# Mutating a nanobody against 30S ribosomal protein S23

An arginine on a helix of the target, bacterial 30S ribosomal protein S23, sat among two aromatic rings and two aspartates from the starting nanobody's CDR2 loop. Nearby, CDR3 lay against the target's last helix and reached toward its N-terminal region.

Target sequence: MLNSFKELTVWQNAYQLTLEVYRIACTFPSSEQYGLASQMKRAAVSIPSNIAEGYKRRSRKEYLQFLSIANGSTGELETQLLISKDLGFLDIEDFQRVSKLSEEISKGLGNLMKALKVPRSPNPSQ

Starting nanobody: DVQLVESGGGLVQPGGSLRLSCAASGFTFSIIAMGWFRQAPGKEREFIGAIFVGDDDTYYEVSEKGRFTISRDNSKNTLYLQMNSLRPEDTAVYYCAAVSYTSDDEPYAYWGQGTLVTVSS

The predicted pose of the binder on its target:
Amino acid sequence: MLNSFKELTVWQNAYQLTLEVYRIACTFPSSEQYGLASQMKRAAVSIPSNIAEGYKRRSRKEYLQFLSIANGSTGELETQLLISKDLGFLDIEDFQRVSKLSEEISKGLGNLMKALKVPRSPNPSQ
Amino acid sequence: DVQLVESGGGLVQPGGSLRLSCAASGFTFSIIAMGWFRQAPGKEREFIGAIFVGDDDTYYEVSEKGRFTISRDNSKNTLYLQMNSLRPEDTAVYYCAAVSYTSDDEPYAYWGQGTLVTVSS
């Protein structure tokens, strides 16, 4: 059994992404520090936080629920990263780097959730 | 690294029963879930079911739930598949697999070599 959620690869990547988002958001215009920058930091923190909470619950159903919440937060953050790029707050190199990390986290979450679910049956006749 | 070794395969008559075992060794603390798959000749590998290590919750492919039972022993390093009411179409190589915290892209990162089950009239 794992000794800590800190050994989860997906958590480690999510933790790293959160630090990157904080670094980037600090460079946004002062008018956005309580707007988009604040929203992005909240979404980023939610990802590793929900992974850790799901792990601590030690229940398959609860773990899946928290992993699903974490994955939803990756979608929120990806949207906010796109908005930041298009408004000129985030240059293309930073955008590409953090978007790739976010996509890797979302892929890892999806793969983990898939492995913990019942495979889909063929469509039932109804 | 995690190593998985299946055992218990063999020849059995239709209607019979067989219990497969899967011993896990190495960095077994990294395992989140363990599962059983099978592959008949010329067919795709198919999922049978799995058990979550945290609470031993089991989940199955719906078609197999009534005949096959997955369990773990108290050491939690050995996975079992109890197969009852066996039919010739259950003839396949049966694989144990594990979901690990350290896997990159594949949900089931570790696989055993398989054990052959033959159901013959």

All structures and outcomes here came from computation, not from experiment. Each round tested a mutation on the best design so far, called the reference. Residues are numbered sequentially along each chain, not by an antibody scheme.

1. When Y59H was made, predicted binding was far poorer. In the reference, this CDR2 tyrosine lay against target residues R60, L116, K117 and V118 and hydrogen-bonded to the backbone of A115. The variant could not be placed reliably, perhaps because histidine's smaller ring could neither cover that surface nor reach that backbone.

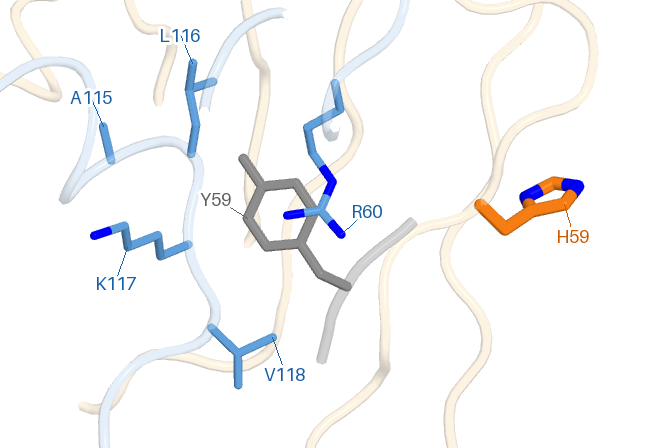
Y59H overlaid on the reference pose, with the old side chain gray, the new one orange, and target R60 and A115 to V118 blue. The close-ups each come from a single predicted structure, whose polar contacts are dashed; the discussion ignores those that don't recur across predictions.

2. With Y108V, the modelled nanobody appeared to bind much less tightly. The CDR3 tyrosine had rested on target A115 and hydrogen-bonded to its backbone. Valine, being short and without a hydroxyl, probably could do neither, and no dependable complex emerged.

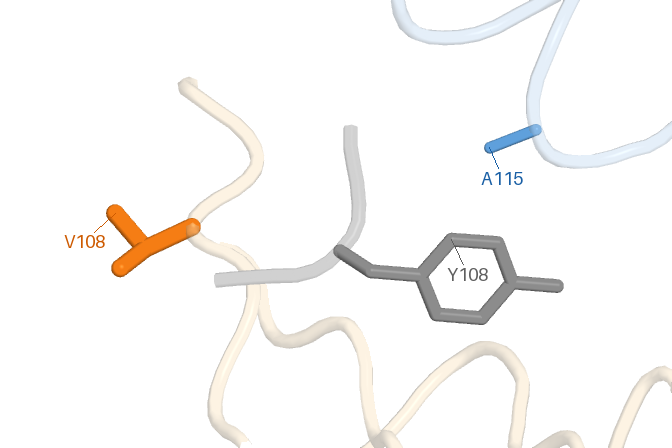
Y108V overlaid on the reference pose beside target A115.

3. Applied to CDR2, D55V was predicted to be highly detrimental. The aspartate had touched target S59 and hydrogen-bonded to the backbone of R60. A valine side chain cannot accept a hydrogen bond, which may explain why the variant's position was uncertain.

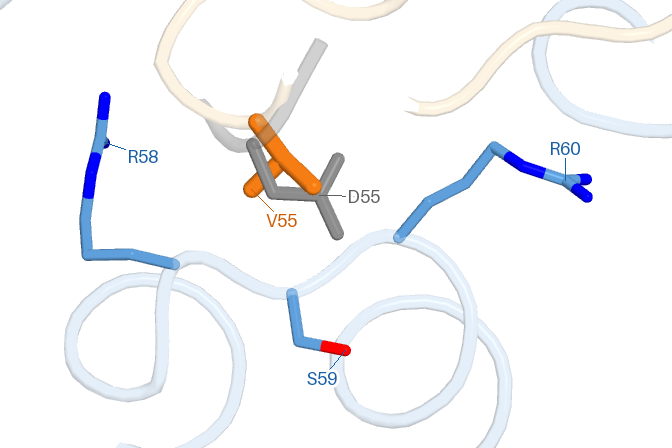
D55V on the reference pose, with target R58, S59 and R60.

4. Carrying P107Q, the nanobody was expected to attach far less firmly. This CDR3 proline had sat against target A115, whereas the glutamine variant had no clear binding mode. Proline restricts the backbone, so its loss may have loosened the loop as well as removing a nonpolar contact.

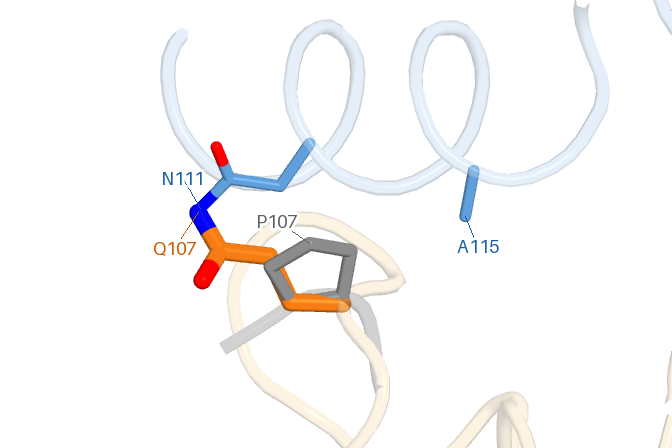
P107Q on the reference pose, near target N111 and A115.

5. P107E was likely a major setback, and its model was too uncertain to read contacts from. Glutamate would give up the same backbone restraint while bringing a charge to where proline had met the methyl group of target A115.

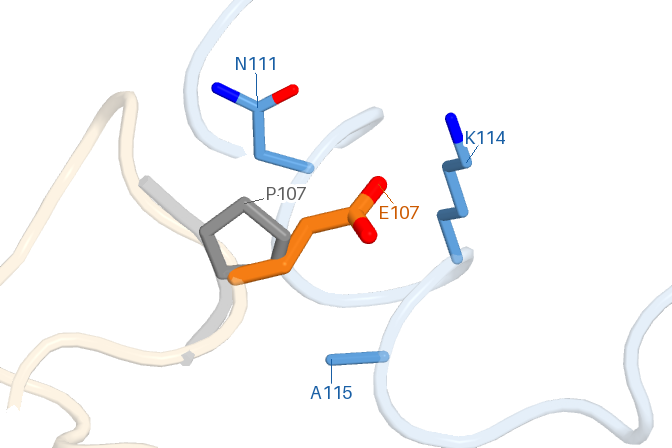
P107E overlaid on the reference pose, with target N111, K114 and A115.

6. Variant F52W behaved in the calculations as a badly compromised binder. The CDR2 phenylalanine had nestled among target S59, R60, Y63 and L116, bridging two stretches of the chain. Tryptophan yielded no convincing complex, suggesting that its double ring was too bulky for that space.

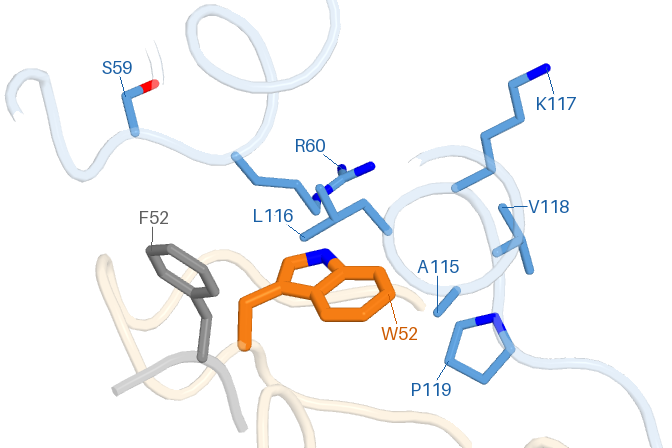
F52W with target S59, R60 and A115 to P119.

7. When T102D was made, binding was predicted to be much poorer, with no trustworthy placement on the target. The CDR3 threonine had only grazed target T9, so its contacts did not explain a loss this large.

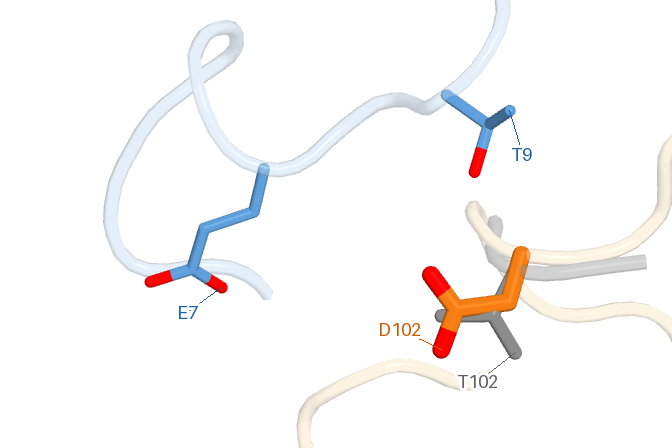
T102D on the reference pose, near target E7 and T9.

8. With D57N, the nanobody appeared in the model to bind far less tightly. The CDR2 aspartate had leaned on target R60 and formed a salt bridge with it, while the variant found no settled arrangement. Asparagine is nearly the same shape but neutral, which pointed to the lost charge as the cause.

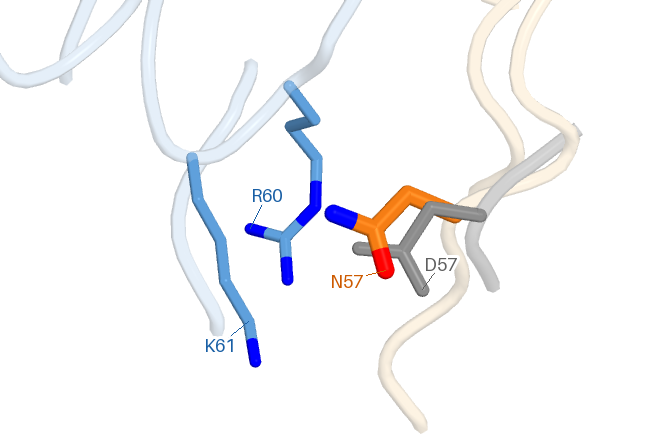
D57N overlaid on the reference pose beside target R60 and K61.

9. Applied to the reference, P107I was predicted to be very harmful to binding, and left the complex unresolved. Isoleucine could in principle have offered target A115 a nonpolar surface, as proline had. Its failure suggested that the ring's compact shape or stiffness mattered beyond hydrophobicity.

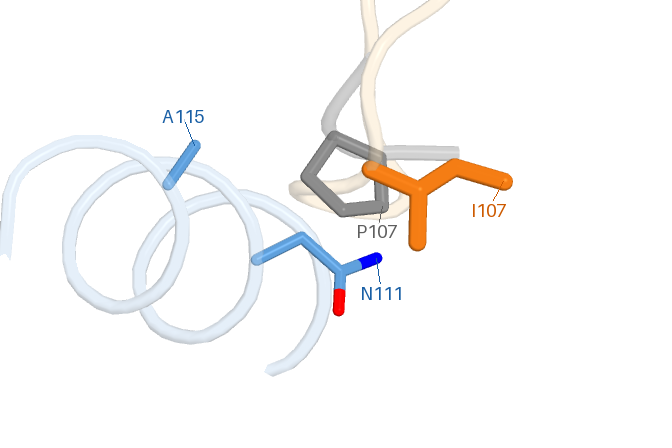
P107I on the reference pose, with target N111 and A115.

10. Carrying Y108L, the nanobody was expected to hold on much less firmly, and could not be positioned with confidence. Leucine is larger than valine, but still lacks the flat ring and hydroxyl with which tyrosine had engaged target A115.

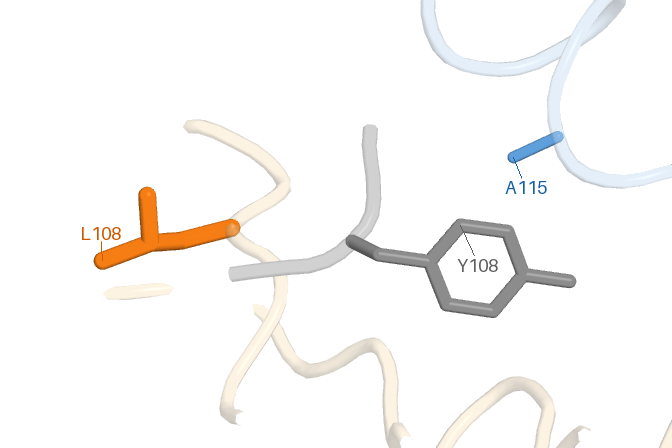
Y108L on the reference pose, next to target A115.

11. P107R was likely a severe setback. Proline's snug contact with target A115 was traded for a long, flexible, positive side chain, and no credible complex resulted. Since both charges had now fared badly here, the loss of proline seemed the simpler explanation.

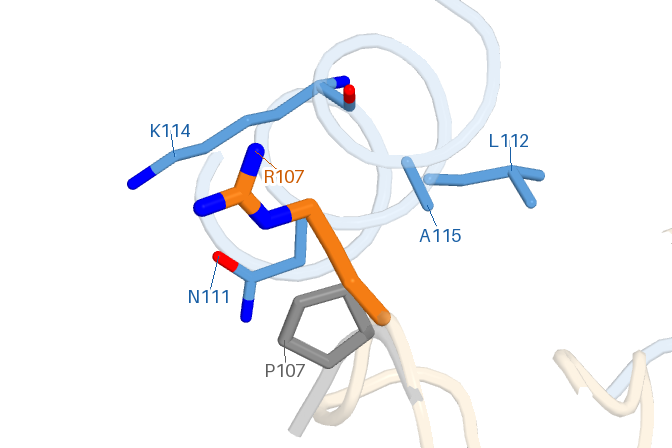
P107R overlaid on the reference pose, with target N111, L112, K114 and A115.

12. Variant Y108T behaved as a greatly weakened binder in the prediction, its orientation left in doubt. Threonine retains a hydroxyl but holds it close to the main chain, probably too far away to replace tyrosine's hydrogen bond to target A115. The starting design was still the reference.

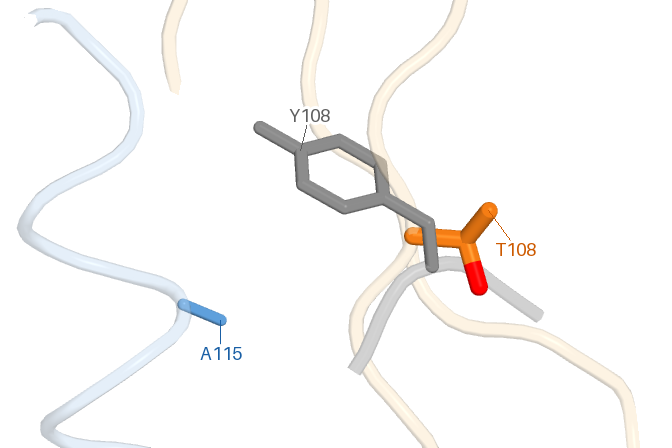
Y108T beside target A115.

13. When D104T was made, predicted binding was better, and the variant became the reference. The CDR3 aspartate had only brushed target N111. Threonine settled against target T9, and its backbone hydrogen-bonded to N111. A small, neutral side chain with a methyl group may have let the loop lie closer.

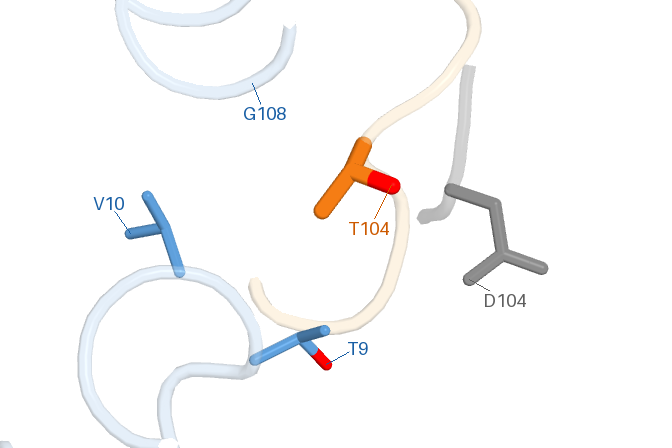
D104T with target T9, V10 and G108.

14. With E106Q added, the modelled nanobody appeared to bind more tightly, so this mutation was kept too. Glutamate and glutamine both made only glancing contact with target N111, leaving the gain unexplained by this residue's contacts. Removing a charge from an acidic stretch of CDR3 may have helped indirectly.

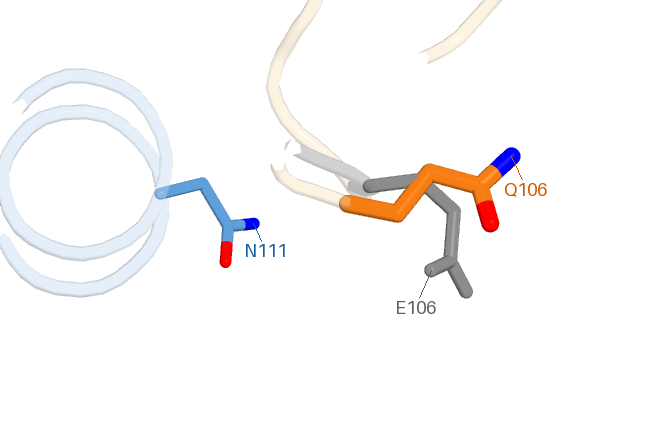
E106Q beside target N111.

15. Applied to this updated reference, P107Q was predicted to be strongly detrimental. The proline by now lay against target N111 and K114 as well as A115, and glutamine again gave no reliable fit. The two nearby mutations had apparently not made proline dispensable.

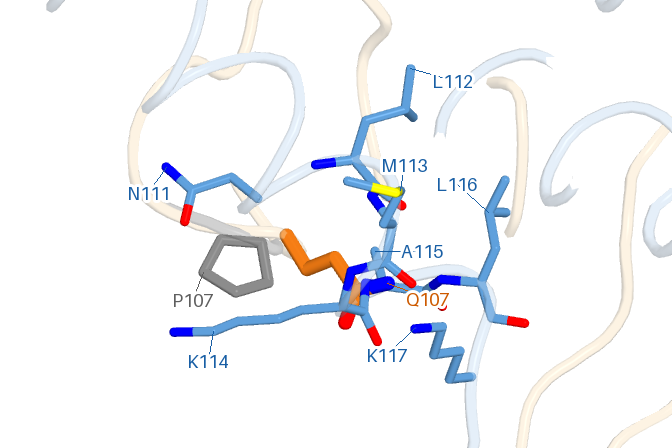
P107Q on the reference pose, along target N111 to K117.

16. Carrying Y101K, the nanobody was expected to attach far less firmly. The CDR3 tyrosine had rested against target E7 and L8, with a backbone-to-backbone hydrogen bond to T9. The lysine variant had no well-defined binding mode, and either the missing ring or the added charge could have been responsible.

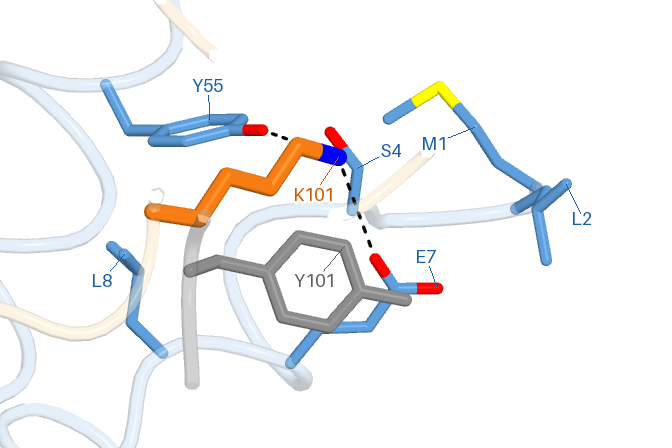
Y101K with target M1, L2, S4, E7, L8 and Y55.

17. T104Y was likely a setback. Tyrosine preserved threonine's contacts with target T9 and N111, reached target V10, E104 and G108, and hydrogen-bonded to N13 and the E104 backbone. These extra contacts did not account for the poorer result, though fitting the large ring may have strained the loop. Threonine stayed.

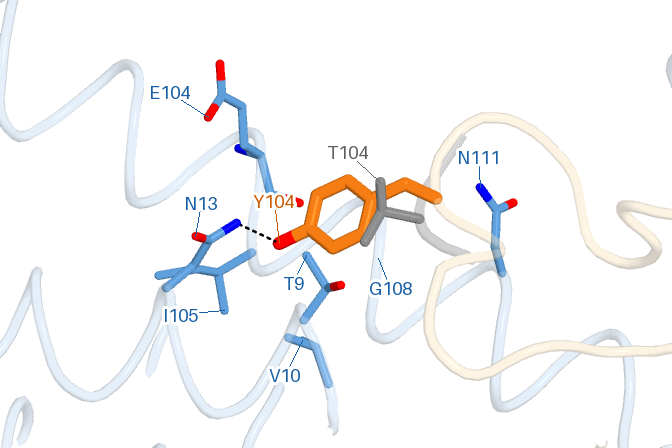
T104Y among target T9, V10, N13, E104, I105, G108 and N111.

18. Variant Y101A behaved in the calculations as an improved binder and became the reference. Alanine touched target L2 in place of E7 and L8, keeping the backbone hydrogen bond to T9. Elsewhere, the backbones of nanobody F29 and T102 gained hydrogen bonds to target L2 and T9, respectively. Nanobody T104 lost its packing against T9, and D105 its salt bridge to target K107. The small side chain may have made room for the target's N-terminus, which suggested that lysine's problem had been its charge or length.

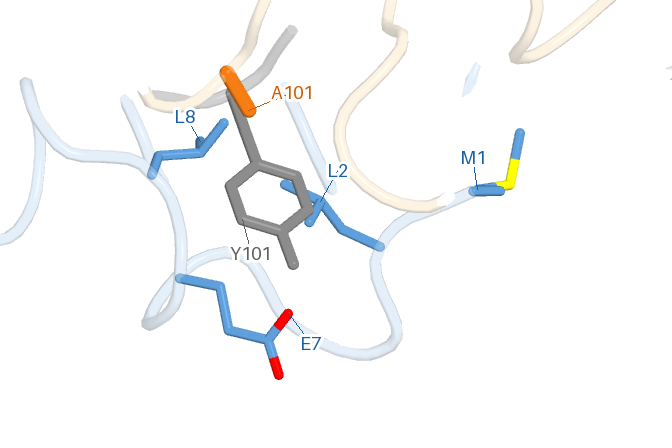
Y101A with target M1, L2, E7 and L8.

The best design of the series combined D104T, E106Q and Y101A, all in CDR3, and was predicted to bind far better than the starting nanobody.

Final sequence: DVQLVESGGGLVQPGGSLRLSCAASGFTFSIIAMGWFRQAPGKEREFIGAIFVGDDDTYYEVSEKGRFTISRDNSKNTLYLQMNSLRPEDTAVYYCAAVSATSTDQPYAYWGQGTLVTVSS

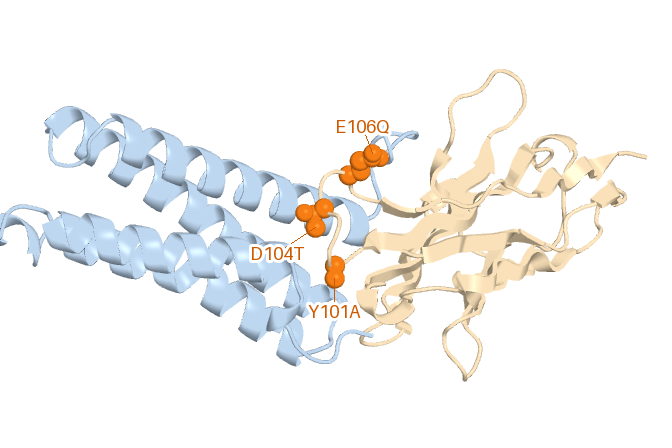
The whole final complex, with the target pale blue, the nanobody pale orange, and the Y101A, D104T and E106Q side chains as orange spheres.

The predictions favored a binder anchored at two spots. Around target R60, they preferred a negative charge at nanobody D57, a hydrogen-bond acceptor at D55, phenylalanine over the bulkier tryptophan at position 52, and tyrosine at 59 to reach across to the last helix. Around target A115, they preferred proline at nanobody position 107 and tyrosine at 108. Every replacement tried at these six positions was strongly disfavored, including conservative ones.

In the rest of CDR3, the predictions favored small or moderate uncharged side chains: alanine at 101, threonine at 102 and 104, and glutamine at 106, with the loop's backbone hydrogen-bonding to target T9 and N111. They argued against lysine at 101, acidic residues at 102, 104 and 106, and a bulky tyrosine at 104, even though it touched more of the target.